Side-chain replacements in a nanobody against a carboxymuconolactone decarboxylase family protein

A helical tyrosine stands out among the aliphatic, polar and charged residues that make up this site. The target is a carboxymuconolactone decarboxylase family protein from the Terrabacteria group, possibly a single domain of it, and the binder is a 113-residue nanobody. All structures and binding effects described here come from computation, not experiment.

Target sequence: MDNQGVIIMALIQLSENGTTPFQKLLGYNKDIMLSWSNLSESLETDNQLSSDLKEEIRSMLAQNHGCAYCKAKGKPSGKFTDEKSMICLGFVDVYMKLGTEIPDYILQTLNDHLTEAEMSELIAFITFTTCQQYFGAIMKLEV

Starting nanobody: DVQLQASGGGSVQAGGSLRLSCVASQNNIEFWPMGWYRQVPGSQRERVALIAAGRKSPAGSVEGRFTISRDNAKNSIYLQMNNLKPEDSAVYYCRADLGGEYWGQGTQVTVSS

Co-folded model of the target and the binder:
């Protein structure tokens, strides 16, 4: 089957289920697609952490994870100047370089600036975003 | 047992420049949240600039004039201060935030009109 006639490029044919190209890659199993999309939406909206801060984090991660589709959604703005945001974004930089082998003093500094609820949400968002971007990268999803 | 040593203060005419240095006693400061603060007698310390991993944030009052930087090979952060004003006269301190606060000794900056 020839994919040269479509706007979207990917490793496999997009399914007929889902709204976005990313969802359509998952849509061969509707239960997986729906559960994945619901979690993504829950993590992306304003909650313990603002959606603006989380979009900055997403775009930072996208620069490094090899998903062209994810990267095309935007670059980091660099606009955050308050100390709490700077500590969160600095943690993302550490995460991108060291993965899960993060020095204790970095984790302690993060914990000193965040509530437990904020810490839980931050780490959940970072790790789920990594998961999504790896999926997009392996599937060769492009705009 | 973290020690920070700030230096580079001095006297300068308004419009001039100075560069402050802060040397850490430990290696591998690449990811340390660090910053520069300043204090005039009778006032609280005011944040001047913050660096956290790859992110830098000068305070609004000094934006465009002061730049924070880090040299990991020298275990140092710097504050480049340009277009200095008499209002910038203060004792400048460096800080590291490593699950607790660590402060260097201050270095005096005096800007004459």
């Amino acid at each position: 089957m020839d994919n040269q006639g479509v706007i979207i490029m990917a490793l496999i044919q997009l399914s007929e289920n889902g709204t976005t190209p990313f969802q359509k890659l998952l849509g061969y199993n509707k239960d997986i697609m729906l559960s994945w999309s619901n979690l993504s939406e829950s993590l992306e909206t304003d909650n313990q952490l603002s959606s603006d801060l989380k979009e900055e984090i997403r775009s930072m991660l996208a620069q490094n994870h090899g998903c062209a589709y994810c990267k095309a959604k935007g670059k980091p703005s660099g606009k955050f100047t308050d100390e709490k945001s700077m500590i969160c974004l600095g943690f993302v930089d550490v995460y991108m370089k060291l993965g899960t082998e993060i020095p204790d003093y970095i984790l302690q500094t993060l914990n000193d600036h965040l509530t437990e609820a904020e810490m839980s949400e931050l780490i959940a968002f970072i790790t789920f975003t990594t998961c999504q971007q790896y999926f997009g990268a392996i599937m060769k999803l492009e705009v | 047992d973290v020690q920070l040593q700030a230096s580079g203060g001095g006297s300068v005419q308004a419009g001039g420049s100075l560069r402050l240095s802060c040397v850490a006693s430990q290696n591998n400061i690449e990811f340390w949240p660090m910053g520069w603060y300043r204090q005039v007698p009778g006032s609280q310390r005011e944040r001047v600039a913050l660096i956290a991993a790859g992110r830098k944030s000068p305070a609004g009052s000094v934006e465009g004039r002061f730049t924070i930087s880090r040299d990991n090979a020298k275990n140092s952060i710097y504050l480049q201060m340009n277009n200095l004003k008499p209002e910038d006269s203060a004792v400048y301190y460096c800080r590291a935030d490593l699950g607790g606060e660590y402060w260097g000794q201050g270095t005096q900056v005096t800007v004459s009109s």

Numbering is sequential along each chain, and replaced positions always belong to the binder. Initially, CDR1 lies against the target's I87, V94, K97, L98 and the tyrosine, Y105. CDR2 reaches the target's E56, M86 and D93, while CDR3 meets its E83, Y105, T109 and H113.

1. The first candidate changes R to D at position 55 and D to G at position 97. Binding-wise, it is predicted to be severely impaired, and no reliable complex emerges. In CDR2, R55 forms a salt bridge with the target's E56 and rests against its M60, M86 and L89. Aspartate is shorter and would repel E56, while glycine gives up the CDR3 hydrogen bond to the target's H113.

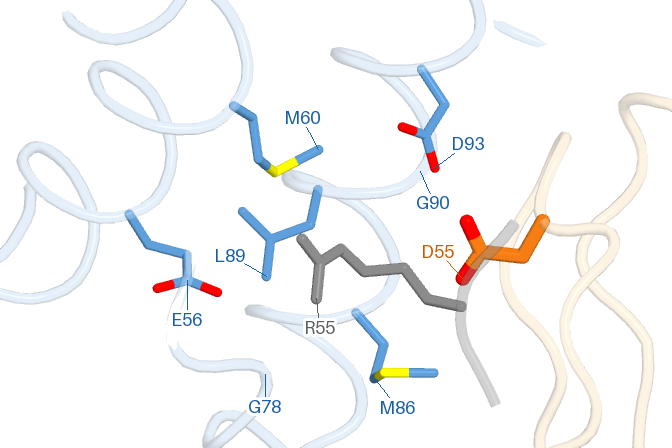
R55D overlaid on the earlier pose near target E56, M60 and M86, with the old side chain gray, the new one orange and target residues blue. These views use one predicted model apiece and draw its polar contacts as dashes; the text goes by what most predictions agree on, which may be fewer bonds.

2. With R to S at position 55 and L to M at position 98, predicted binding strength is far below that of the starting design, and the pose is uncertain. Serine lacks arginine's charge and reach, so repulsion need not be invoked for a loss at position 55. Methionine may also disturb the contact that L98 of CDR3 makes with the target's Y105.

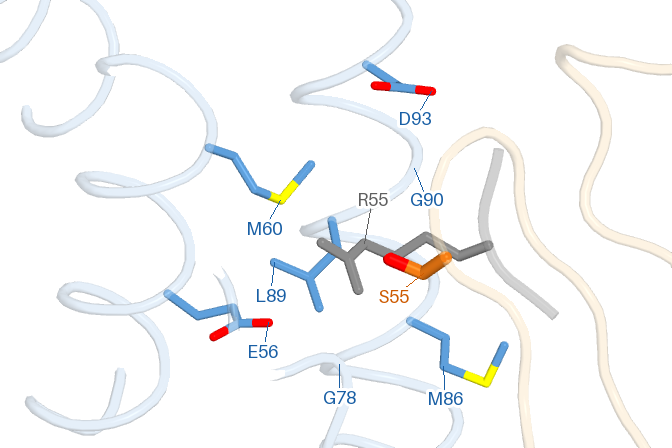
R55S with target E56, M60, M86 and L89.

3. The short version for F to I at position 31 and G to Y at position 99: likely much worse binding, with no dependable pose. F31 in CDR1 covers the target's V94, K97 and L98, a patch that branched isoleucine may fit poorly. G99 in CDR3 hydrogen-bonds through its backbone to the target's T109, and a ring could obstruct that approach.

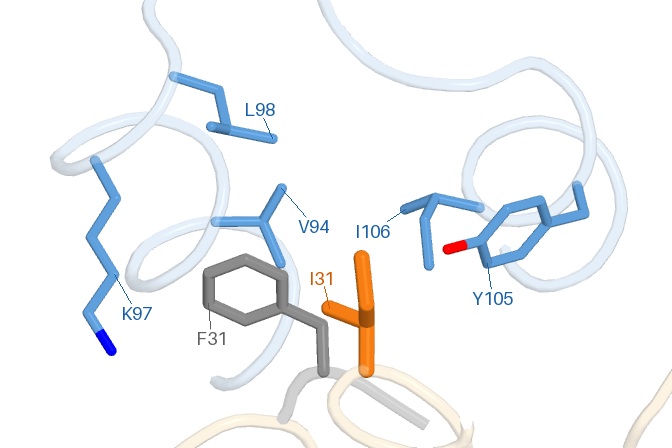
F31I with target V94, K97 and L98.

4. Replacing S to G at position 57 and G to S at position 99 leaves predicted binding heavily impaired, and the binder cannot be placed reliably. S57 in CDR2 hydrogen-bonds to the backbone of the target's T81 and touches its M86. Glycine removes that hydroxyl, and even serine may be too large at position 99.

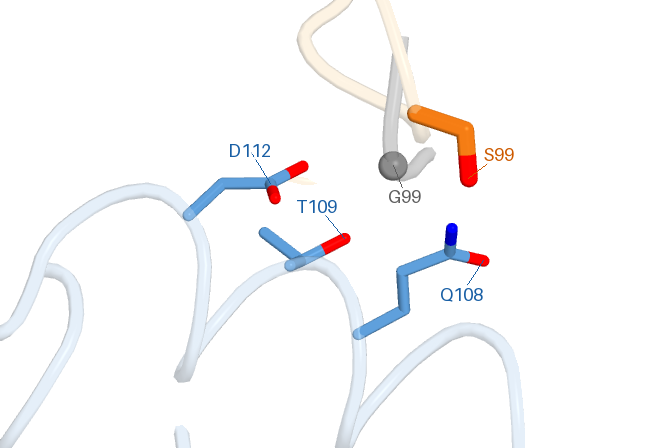
G99S with target Q108, T109 and D112.

5. For F to L at position 31 and G to L at position 99, computed binding strength seems far lower, again without a trustworthy complex. Leucine keeps the hydrophobicity of F31 but loses its flat face. Every side chain tried at position 99 accompanies a large loss, suggesting a need for glycine, although none is tested alone.

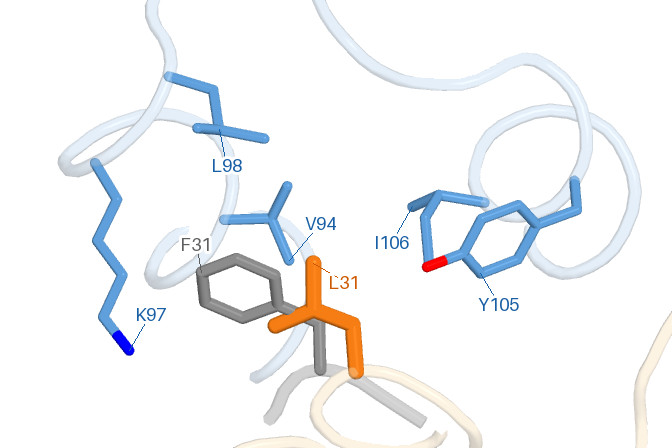
F31L with target V94, K97 and L98.

6. In short, P to I at position 33 with S to Y at position 57 likely means much worse binding, and the pose is unresolved. P33 rests against the target's I87 and probably stiffens CDR1. Tyrosine retains a hydroxyl but holds it much farther out than serine, presumably beyond the position needed for the target's T81. The starting design remains the best so far.

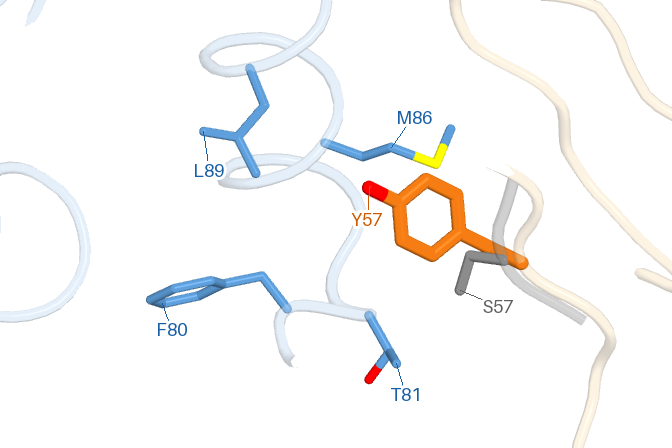
S57Y with target F80, T81 and M86.

7. Binding-wise, D to Y at position 97 with L to K at position 98 is a predicted improvement. D97 sits near the target's E83 and D112, both also negative. Neutral tyrosine plausibly relieves that repulsion and still lies against the target's T109, although the earlier hydrogen bonds are lost. K98 preserves the contact with the target's Y105, and the binder's G99 gains a backbone hydrogen bond to Q108. Both replacements are carried forward.

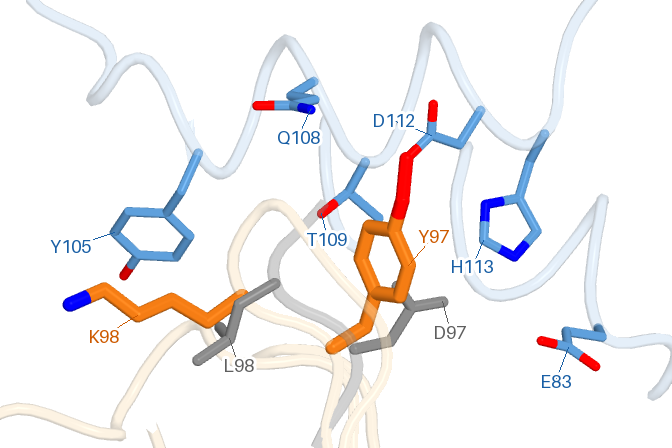
D97Y and L98K with target E83, Y105, T109 and D112.

8. With N to I at position 28 and F to Y at position 31, expected binding strength is far lower than for the best design so far. N28 only grazes the target's Y105, and I28 finds no lasting partner. The ring at position 31 leaves the target's L98 and I106 for D93, keeping V94 and K97. The binder's W32 and Y37 gain contacts, but its E30 loses a salt bridge to the target's K97. Rearrangement of CDR1 may explain the loss.

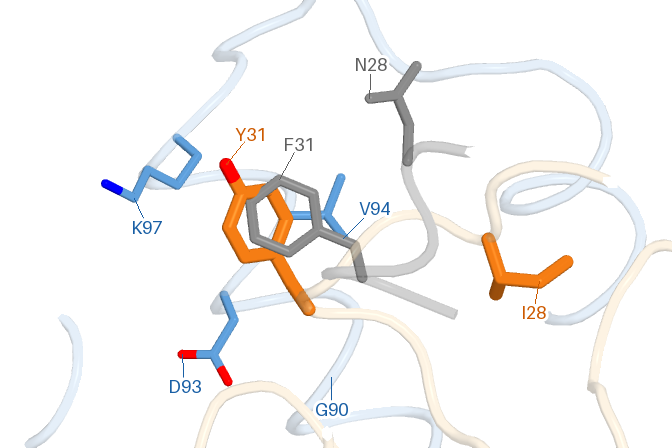
F31Y and N28I with target D93, V94 and K97, the old binder overlaid on the new pose.

9. The short version for F to Y at position 31 and A to G at position 53: likely better binding. Here Y31 stays against the target's V94, L98 and I106. A53 in CDR2 presses against the target's G90 and D93, whereas glycine only brushes them, perhaps letting the binder settle closer. The binder's Y97 now reaches the target's I87, and G99 hydrogen-bonds to the backbone of Y105. Both replacements are kept; the effect of Y31 appears to depend on its context.

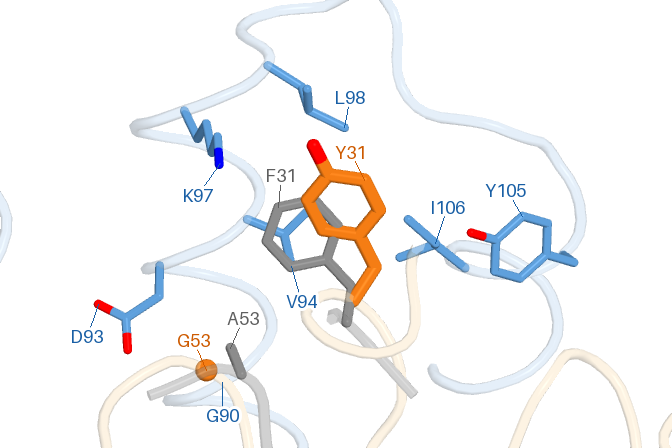
F31Y and A53G with target G90, D93, V94, L98 and I106.

10. Binding is modelled as impaired by Y to F at position 31 with K to T at position 56. Phenylalanine keeps the hydrophobic partners of Y31 and adds the target's K97, while either residue at position 56 in CDR2 scarcely meets the target's M86. The binder's Y97 loses the target's I87, but the local contacts do not explain the decline.

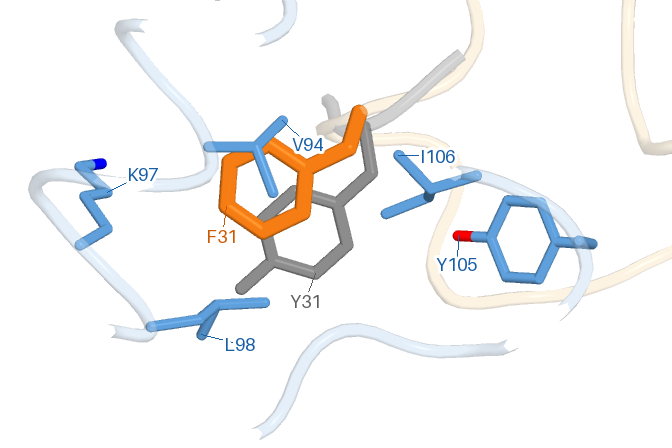
Y31F with target V94, K97, L98 and I106.

11. Predicted binding strength for Y to N at position 31 with S to R at position 57 falls far below the best design so far, with no credible pose. Small, polar asparagine is ill suited to covering the target's V94, L98 and I106. Arginine is unlikely to reproduce serine's short hydrogen bond to the target's T81.

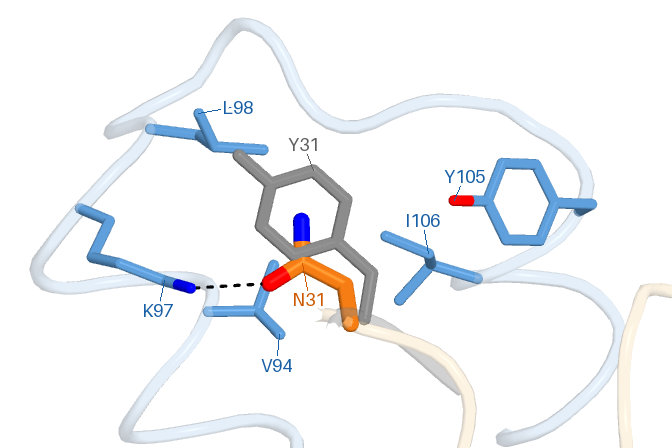
Y31N with target V94, L98 and I106.

12. Put briefly, A to T at position 52 with K to Y at position 98 likely gives much worse binding. T52 in CDR2, like alanine, only skims the target's M86 and G90, and Y98 still meets the target's Y105. The larger change is in CDR1, where Y31 leaves the target's L98 and I106 and E30 loses its salt bridge. Added bulk at either position may displace that loop.

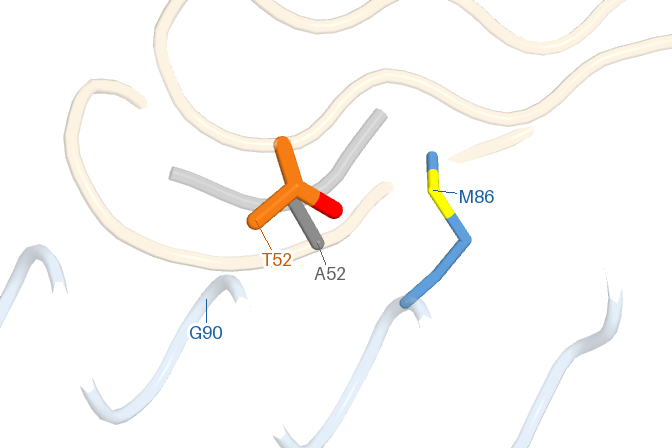
A52T with target M86 and G90.

13. Binding-wise, the candidate with G to S at position 54 and R to H at position 95 is predicted to be improved. S54 in CDR2 keeps the backbone hydrogen bond to the target's D93 and adds one from its hydroxyl, a good donor for a carboxylate. H95 in CDR3 gives up the salt bridge to the target's E83, but the binder's framework R47 takes it over, releasing the target's T81. The E30 salt bridge also disappears, so it seems dispensable. Both replacements are carried forward.

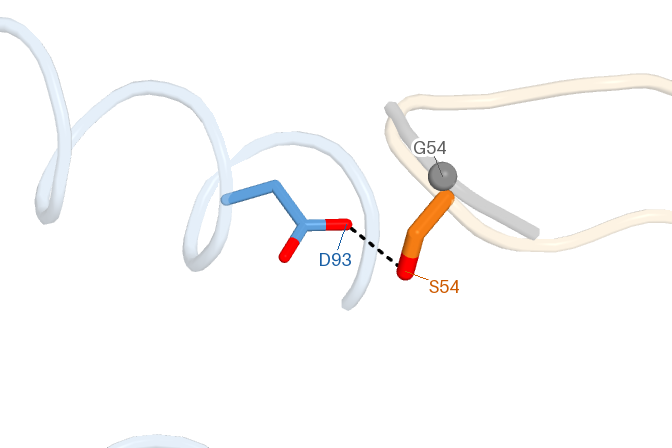
G54S with target D93.

14. With Y to W at position 31 and R to W at position 55, computed binding strength seems far lower than for the best design so far, and no pose is dependable. The larger ring may overfill the space beside the target's V94 and L98. At position 55, tryptophan offers hydrophobic surface but no charge for the target's E56.

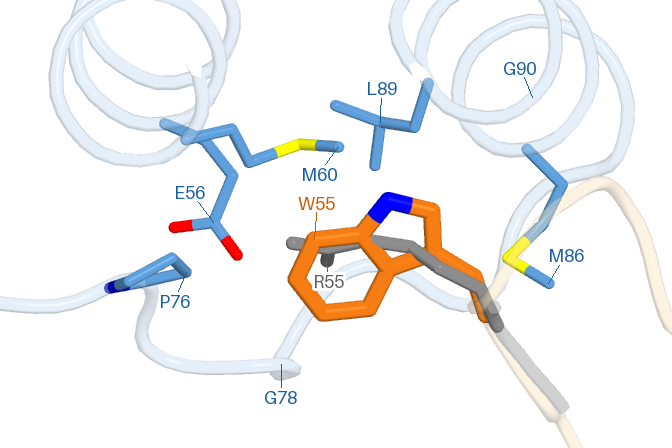
R55W with target E56, M60, M86 and L89.

15. The short version for Y to K at position 31 and Y to F at position 97: likely much worse binding, with no settled complex. Lysine brings charge to a hydrophobic patch beside the target's own K97. The binder's Y97 by now hydrogen-bonds to the target's E83 and H113, which phenylalanine cannot do. Either change could be responsible.

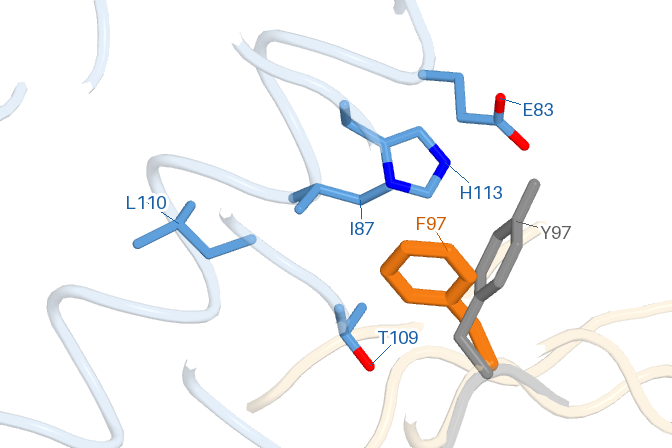
Y97F overlaid on the earlier pose, with target E83, I87, T109 and H113.

16. Predicted binding is greatly impaired by A to G at position 52 with S to Y at position 54, and the binder's placement is uncertain. Tyrosine probably cannot match serine's close fit to the target's D93. A52 makes little contact, but a further glycine next to G53 may loosen CDR2.

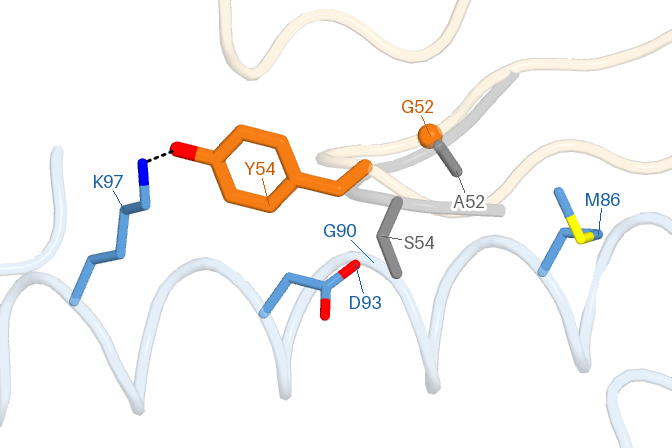
S54Y and A52G with target M86, G90 and D93.

17. For G to L at position 53 and R to H at position 55, expected binding strength is far below the best design so far. Leucine gains the target's F91 and I106 and presses against G90, but the pose shifts. H55 holds none of arginine's partners, S54 loses its backbone hydrogen bond to the target's D93, and Y97 leaves the target's E83. The new hydrophobic contacts apparently do not compensate.

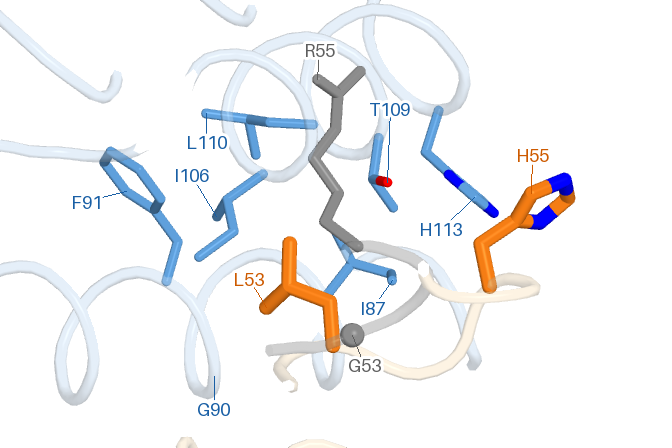
R55H and G53L with target G90, F91 and I106, the old binder overlaid on the new pose.

The best design overall is candidate 13, which carries Y31, G53, S54, H95, Y97 and K98. It is predicted to bind far better than the starting nanobody, and its interface is modelled with confidence.

Final nanobody: DVQLQASGGGSVQAGGSLRLSCVASQNNIEYWPMGWYRQVPGSQRERVALIAGSRKSPAGSVEGRFTISRDNAKNSIYLQMNNLKPEDSAVYYCHAYKGGEYWGQGTQVTVSS

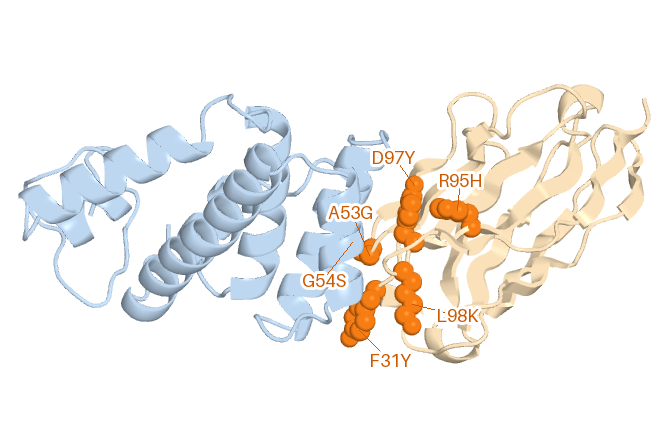
The final complex, with the target pale blue, the binder pale orange and side chains that differ from the start as orange spheres.

Because replacements come in pairs, individual preferences remain inferences. The predictions favor a binder that covers the target's V94, L98 and I106 with tyrosine at position 31 and meets its E56 and neighboring methionines with arginine at 55. They favor serines at 54 and 57 for the target's D93 and T81, tyrosine at 97 for its E83 and H113, and an arginine, here R47, also paired with E83. The binder's W32 and K98 lie against the target's Y105, P33 rests against its I87, and glycines at 53 and 99 appear to permit close approach. The features to avoid are negative charge at 97, loss of the arginine at 55, a nonaromatic or oversized residue at 31, and bulk at 53, 54, 57 or 99.